Scientist: Which surface does this nanobody cover on its target, a stress-response A/B barrel domain-containing protein?

The target is: MIFHSVFLQFKSNVSLEQQDHFFSEAKKLAQIPGVQSFQCLQEISPKNPFEFGLIMQFETNTLYQAYTNHPDHIHFVENIWIPSVANFQEIDYTVI

The starting binder is: AVQLQASGGGFVQPGGSLRLSCAASGFEGPMRGMGWFRQAPGKEREFVSYILLIAGDAYYEDSVKGRFTISRDNSKNTVYLQMNSLRAEDTATYYCAAAERGPWDYRSENEAYWGQGTQVTVSS

Modelled complex:
């Protein structure tokens, strides 16, 4: 099981309404085949600069690679993510 | 500078309803959340309700649960407090509060921006 996590900080000019739109679009990623347990997250204890997170799971690396190359994922990255995100950190986990 | 404009107070009979609004402006980055506190004469300001502006999770002081509902409209940078089944003990000046990025305990007055109060009077 692969736990894919991305933590992000929005650009300073991204309004609350634009942030709502960002997460409305991000939730569509849950429909890509192989995506499990998709969640959009807001940080509630500000111990780092990343205010939000996207988390999801894949049963296999093949499913994860198919997600990465999926047209819907590419569209999200190019048209939603890149214009909105100032900084991010990607962390992939597996169970110990 | 952050500015908070609260409105919607007034006089109402016990059992009645009011809707408070708080519009925010002047933020230089994303706000974490907004909420409401109230202060009756001779009493300390107390927590009423809080909402996370993006996640939408809402928190309530126990005495208002089930009667008050907080909501937000991020297209207007505004939060609302729908107050139903009002009681004489709800009479107070209601203050809107907001937290920018940084540590803030929403149950506390610390490190929050404050608006001007709006008076709610429930006739007894």
């Amino acid at each position: 099981m692969i736990f894919h996590s991305v933590f992000l900080q929005f650009k300073s000019n991204v309004s609350l309404e634009q942030q709502d739109h960002f997460f409305s679009e991000a939730k569509k990623l849950a429909q890509i085949p192989g995506v499990q347990s998709f969640q959009c997250l807001q940080e509630i204890s500000p111990k780092n600069p990343f205010e939000f997170g996207l988390i999801m799971q894949f049963e296999t690396n093949t499913l994860y690679q198919a997600y990465t190359n999926h047209p819907d994922h590419i569209h999200f990255v190019e048209n939603i993510w890149i214009p909105s995100v100032a900084n991010f950190q990607e962390i992939d986990y597996t169970v110990i | 500078a952050v500015q908070l404009q609260a409105s919607g107070g007034g006089f109402v009979q016990p059992g009645g309803s009011l809707r408070l609004s708080c519009a925010a402006s002047g933020f230089e980055g994303p706000m974490r959340g907004m909420g409401w506190f109230r202060q009756a004469p001779g009493k300390e300001r107390e927590f009423v309700s809080y909402i996370l502006l993006i996640a939408g999770d809402a928190y309530y002081e126990d005495s208002v649960k089930g009667r008050f509902t907080i909501s937000r409209d991020n297209s207007k940078n505004t939060v609302y407090l729908q107050m139903n089944s009002l009681r004489a003990e709800d009479t107070a000046t209601y203050y809107c509060a907001a937290a920018e990025r940084g540590p803030w305990d929403y149950r506390s007055e610390n490190e929050a921006y404050w608006g001007q109060g709006t008076q709610v009077t429930v006739s007894s």

Colleague: It covers a target helix bearing L16, E17, Q19, D20 and F23, the strand residues Q42, E51 and F52, and the loop from E43 to N48. Numbering runs sequentially along each chain, with no antibody scheme. All structures and effects on binding here are computed, not measured.

Scientist: What do E28->Q and R32->W in CDR1 do, together with I54->M in CDR2?

Colleague: Predicted affinity is lower than at the start. Binder position 28 grazes target S12 either way. W32 keeps the backbone hydrogen bond to target Q42 and trades packing on P46 for contacts with E43 and I44. M54, like isoleucine, rests on target Q19, F23 and F52, and adds L16 and a backbone bond to Q42, while binder L52 loses its packing on Q42. No single mutation can be blamed, and none is kept.

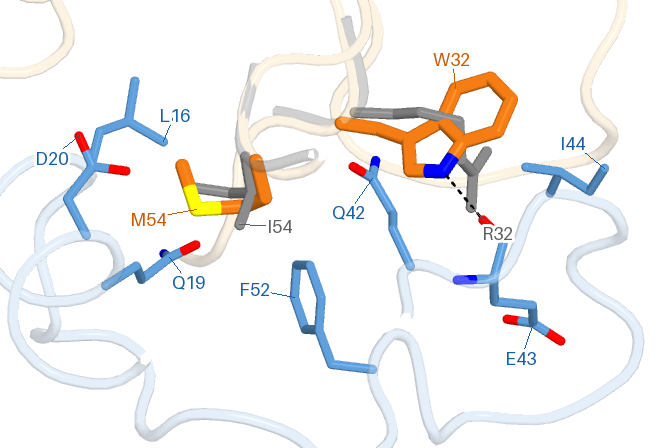
I54->M and R32->W near target Q19, Q42, I44 and F52, with old side chains gray, new ones orange and target residues blue. Dashes in these pictures mark polar contacts in a single prediction; the text counts only contacts that most of the models share.

Scientist: And I54->T alone?

Colleague: It is predicted to destabilize the complex greatly. I54 lies against target Q19, F23 and F52, whereas the threonine design has no reliable placement. A smaller, polar side chain probably covers those aromatic rings poorly.

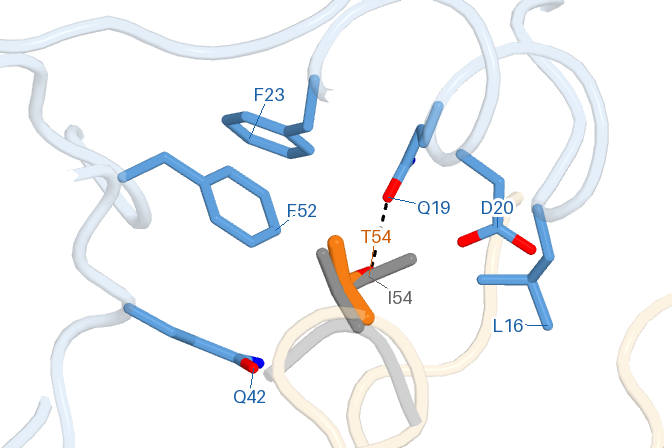
I54->T beside target Q19, F23 and F52.

Scientist: What about W104->R in CDR3?

Colleague: Predicted affinity is higher, making this the best design so far. The tryptophan has no lasting contact, but arginine lies against target P46, perhaps because it is flexible enough to reach the loop. Binder R32 also gains packing on target F52, and binder P103 on target I44.

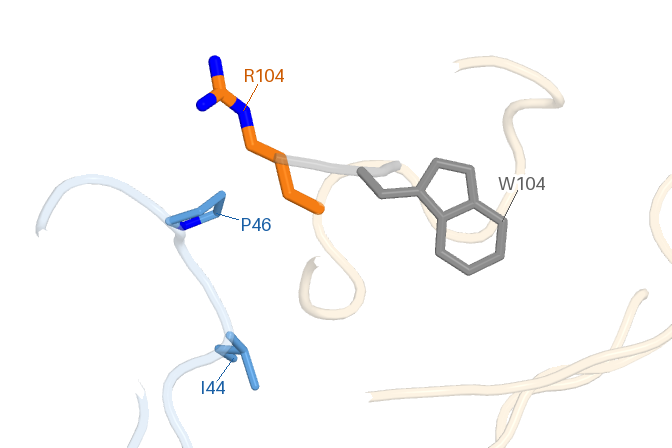
W104->R near target I44 and P46, with the old binder laid onto the new pose.

Scientist: With R104 in place, what does R32->E do?

Colleague: Predicted affinity is far lower. In the best design so far, R32 hydrogen-bonds to target Q19, leans on E51 and F52, and forms a salt bridge with E51. With glutamate, the binding mode becomes uncertain, plausibly because one negative charge now faces another.

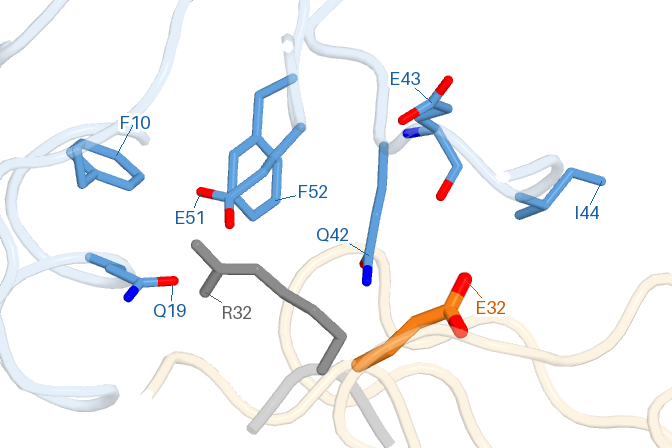
R32->E beside target Q19, E51 and F52.

Scientist: Suppose I54->W comes with R101->F and P103->L in CDR3?

Colleague: Together they are predicted to destabilize the complex severely. Beforehand, I54 meets the target's aromatic patch, R101 meets target P46 and P103 meets target I44. The new contacts cannot be assigned with confidence. Tryptophan may be too bulky, though the CDR3 mutations could also be responsible.

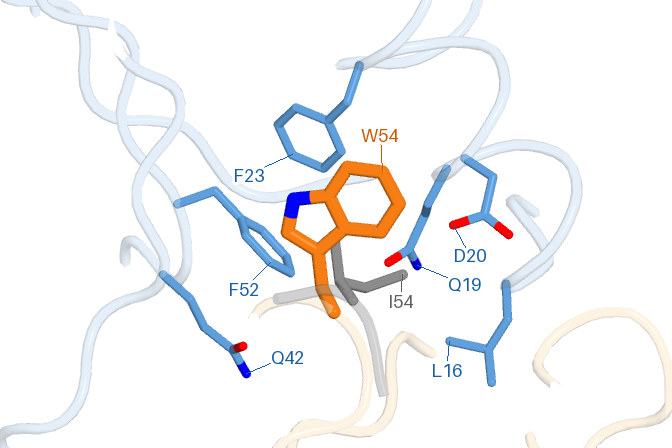
I54->W beside target Q19, F23 and F52.

Scientist: How does I54->E fare?

Colleague: Predicted affinity is much lower. Isoleucine's packing on target Q19, F23 and F52 gives way to no dependable arrangement. Burying a carboxylate against phenylalanines is likely costly, since they cannot replace the water it sheds.

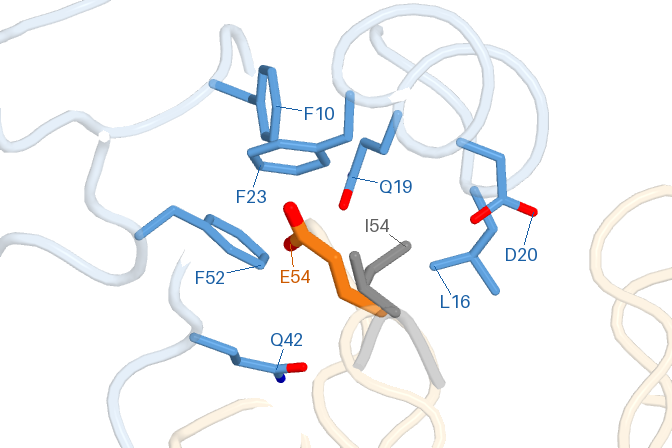
I54->E near target F23 and F52, with the variant laid onto the earlier design's pose.

Scientist: What of L53->T and A55->S in CDR2, plus A112->N in CDR3?

Colleague: That design has lower predicted affinity. T53 still touches target L16, as leucine does. S55 retains alanine's backbone bond to target Q42 but loses its packing there, and binder P103 loses its packing on target I44. Position 112 has no steady partner either way. Added polarity in CDR2 may hurt, but the effects are not separable.

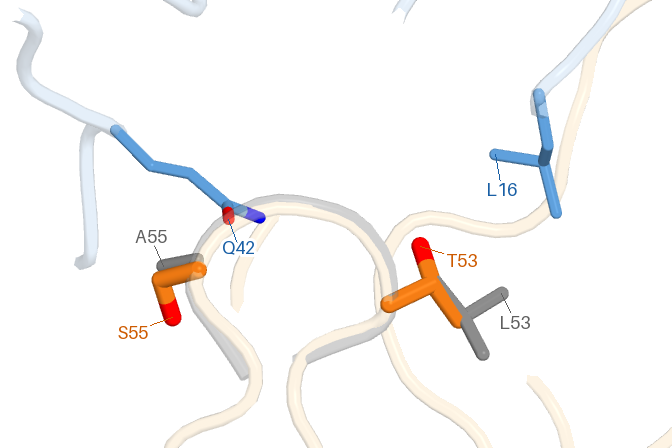
L53->T and A55->S beside target L16 and Q42.

Scientist: And P30->S in CDR1?

Colleague: It is predicted to stabilize the complex, and joins R104 in the best design so far. Proline only brushes target E51, and serine makes no persistent contact. However, binder G29 gains a backbone hydrogen bond to target Q19, and R101 gains packing on E51, while L53 and P103 loosen from target L16 and I44. Removing proline's rigid ring may let CDR1 settle differently.

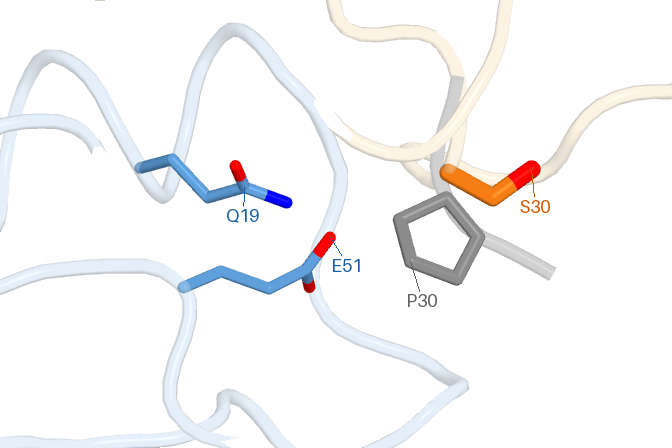
P30->S near target Q19 and E51.

Scientist: From there, what does R32->Y do?

Colleague: Predicted affinity is lower. Arginine's contacts with target Q19, E51 and F52 are replaced by just a backbone bond to Q42. Binder P103 gains packing on target P46, but G29 loses its bond to Q19, and R101 its links to target E43 and N48. Tyrosine cannot form the salt bridge, and the disturbance seems to spread.

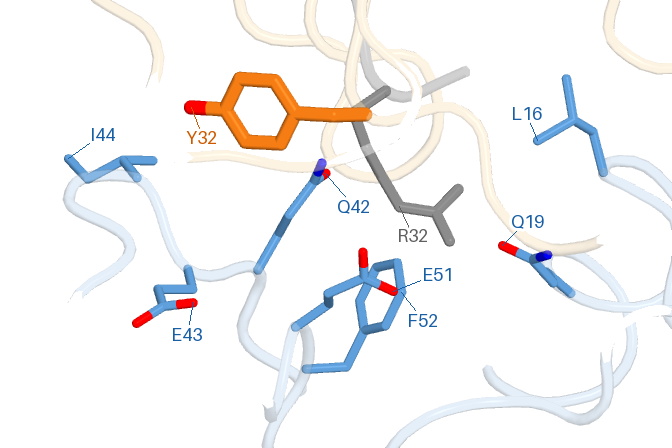
R32->Y beside target Q19, Q42, E51 and F52.

Scientist: What happens with L53->R?

Colleague: It is predicted to destabilize the complex sharply. Leucine only skims target L16 and D20, yet the arginine design cannot be placed reliably. Such light contacts do not explain so large a loss.

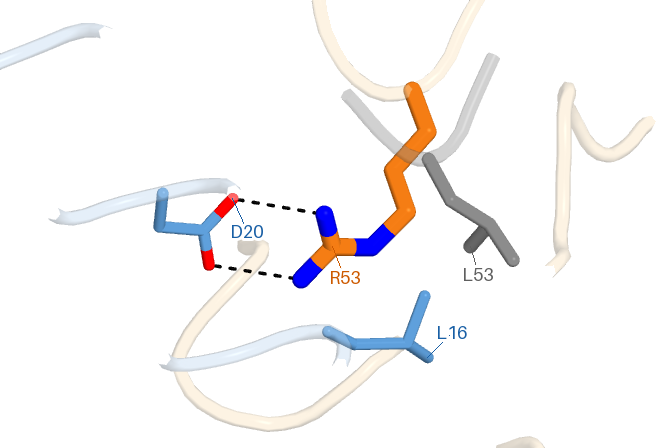
L53->R beside target L16 and D20.

Scientist: And P103->M?

Colleague: Predicted affinity is essentially unchanged, so proline stays. Either residue just grazes target I44, which suggests little depends on this side chain here.

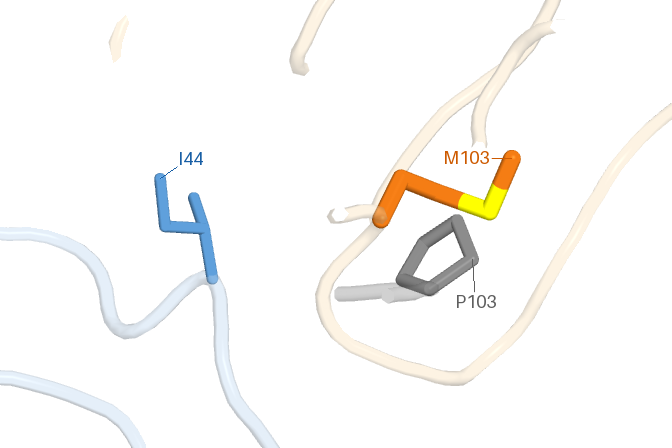
P103->M beside target I44.

Scientist: How about L52->F in the binder's CDR2?

Colleague: This lowers predicted affinity. Leucine lightly touches target Q42 and I44, while phenylalanine sits more firmly against I44. The contacts leave the loss unexplained, but added packing evidently need not help.

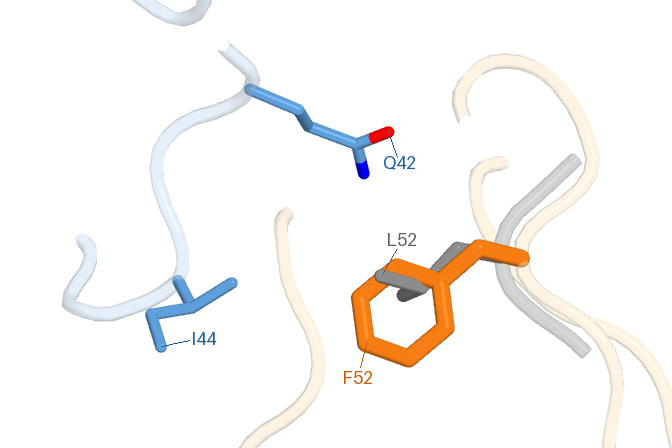
Binder L52->F beside target Q42 and I44.

Scientist: What if R32->K, L53->T and A55->P are combined?

Colleague: Predicted affinity is far lower, with no trustworthy pose. Beforehand, R32 engages target Q19, E51 and F52, L53 skims the helix, and A55 bonds to Q42 through its backbone. Lysine keeps the charge but lacks arginine's flat hydrogen-bonding group, while proline constrains the backbone and removes its NH. Any of the three mutations could contribute.

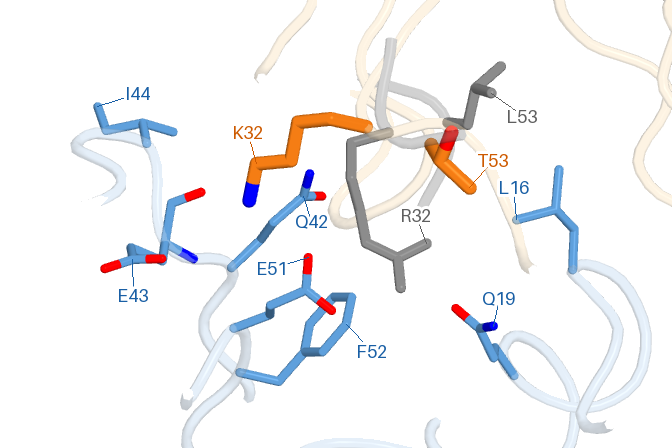
R32->K and L53->T near target L16, Q19 and E51, with the variant laid onto the earlier design's pose.

Scientist: What about L53->I with P103->M and E111->Y in CDR3?

Colleague: They are predicted to stabilize the complex, and all three enter the best design so far. I53 sits against target L16, which leucine only brushes. M103 still grazes target I44, and position 111 has no stable contact before or after. Binder M31 replaces F27 against target L16, R32 gains a backbone bond to Q42, and L52 gains packing there. A snugger hydrophobic fit is plausible, but no design isolates I53 or Y111.

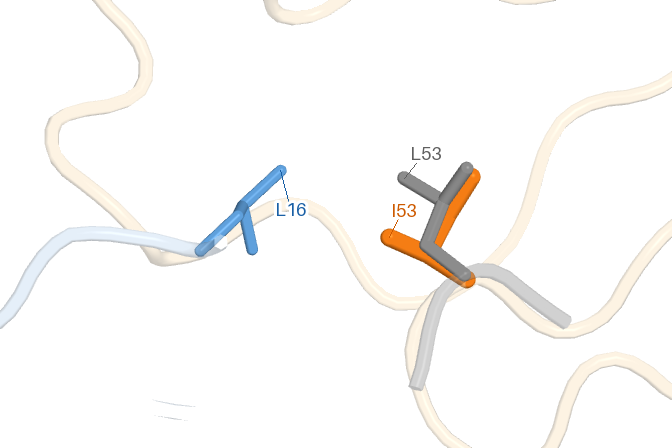
L53->I beside target L16.

Scientist: On that design, what do I53->W, I54->Y and D57->L in CDR2 do?

Colleague: Predicted affinity is much lower. The isoleucines cover target L16, Q19, F23 and F52, while D57 has no regular partner. After the mutations, no convincing binding mode emerges. Two large rings may crowd the site, although L57 could matter too.

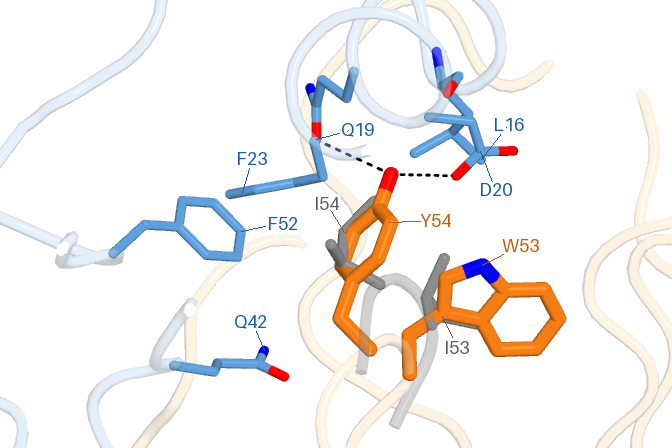
I54->Y and I53->W beside target L16, F23 and F52.

Scientist: And R104->H?

Colleague: Predicted affinity is about the same, and arginine is retained. Both residues lie against target I44 and bond to it backbone to backbone. Histidine adds another bond to that backbone and avoids arginine's positive charge near target K47, without evident benefit. The shared contacts may matter more.

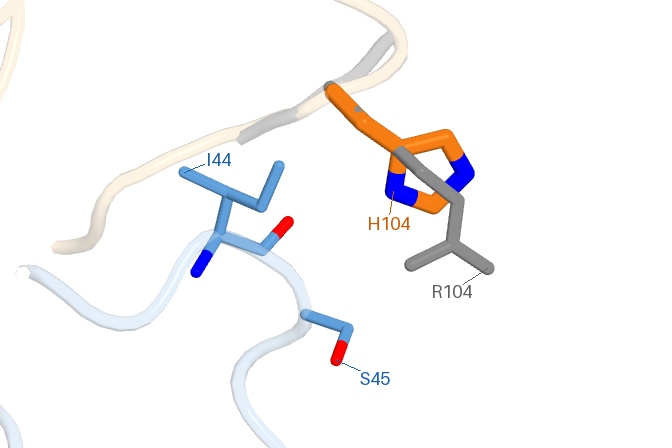
R104->H beside target I44 and S45.

Scientist: What does R32->T do?

Colleague: It is predicted to destabilize the complex greatly. Threonine keeps the backbone bond to target Q42 and packing on E51, but loses the salt bridge, the Q19 bond and the F52 contact. Binder R104 also lets go of target I44, and F27 replaces M31 on L16. A short, neutral side chain apparently cannot span arginine's partners.

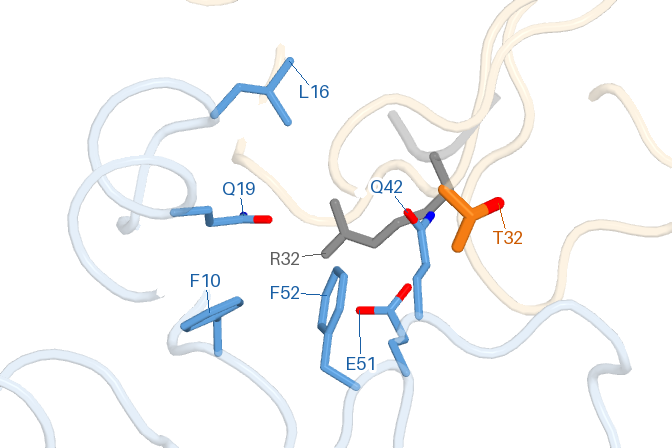
R32->T beside target Q19, Q42, E51 and F52.

Scientist: Which design is best overall?

Colleague: The one carrying P30->S, L53->I, P103->M, W104->R and E111->Y. Its predicted affinity is far higher than the starting binder's, and its interface is modelled with confidence.

Its sequence is: AVQLQASGGGFVQPGGSLRLSCAASGFEGSMRGMGWFRQAPGKEREFVSYILIIAGDAYYEDSVKGRFTISRDNSKNTVYLQMNSLRAEDTATYYCAAAERGMRDYRSENYAYWGQGTQVTVSS

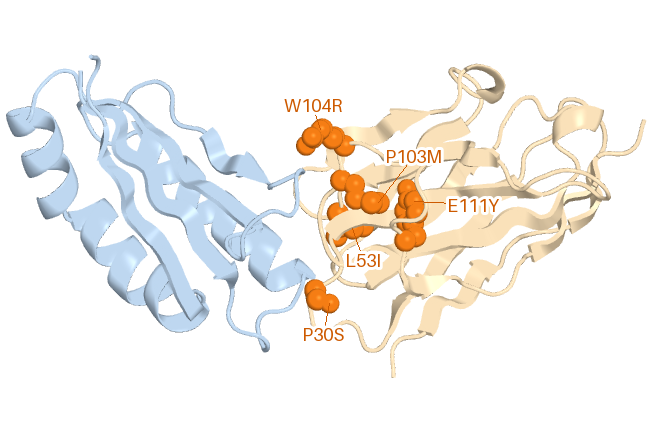
The whole final complex, with the target pale blue, the binder pale orange and side chains that differ from the start as orange spheres.

Scientist: So what does this target want from a binder?

Colleague: The predictions favor two anchors: arginine at binder position 32, spanning target Q19, E51 and F52, and isoleucine at 54, against the F23 and F52 rings. Around them, the favored design has aliphatic L52, I53 and A55, backbone bonds to target Q42, R101 paired with target E43 and E51, and framework N74 and S75 on the helix. Serine is preferred to proline at 30, and either arginine or histidine at 104 suits the target's I44 loop. The predictions argue against acidic or neutral replacements at 32, polar or charged ones at 54, arginine at 53 and phenylalanine at 52. Large aromatics at 53 and 54 also look unfavorable, though that evidence comes only from combined mutations.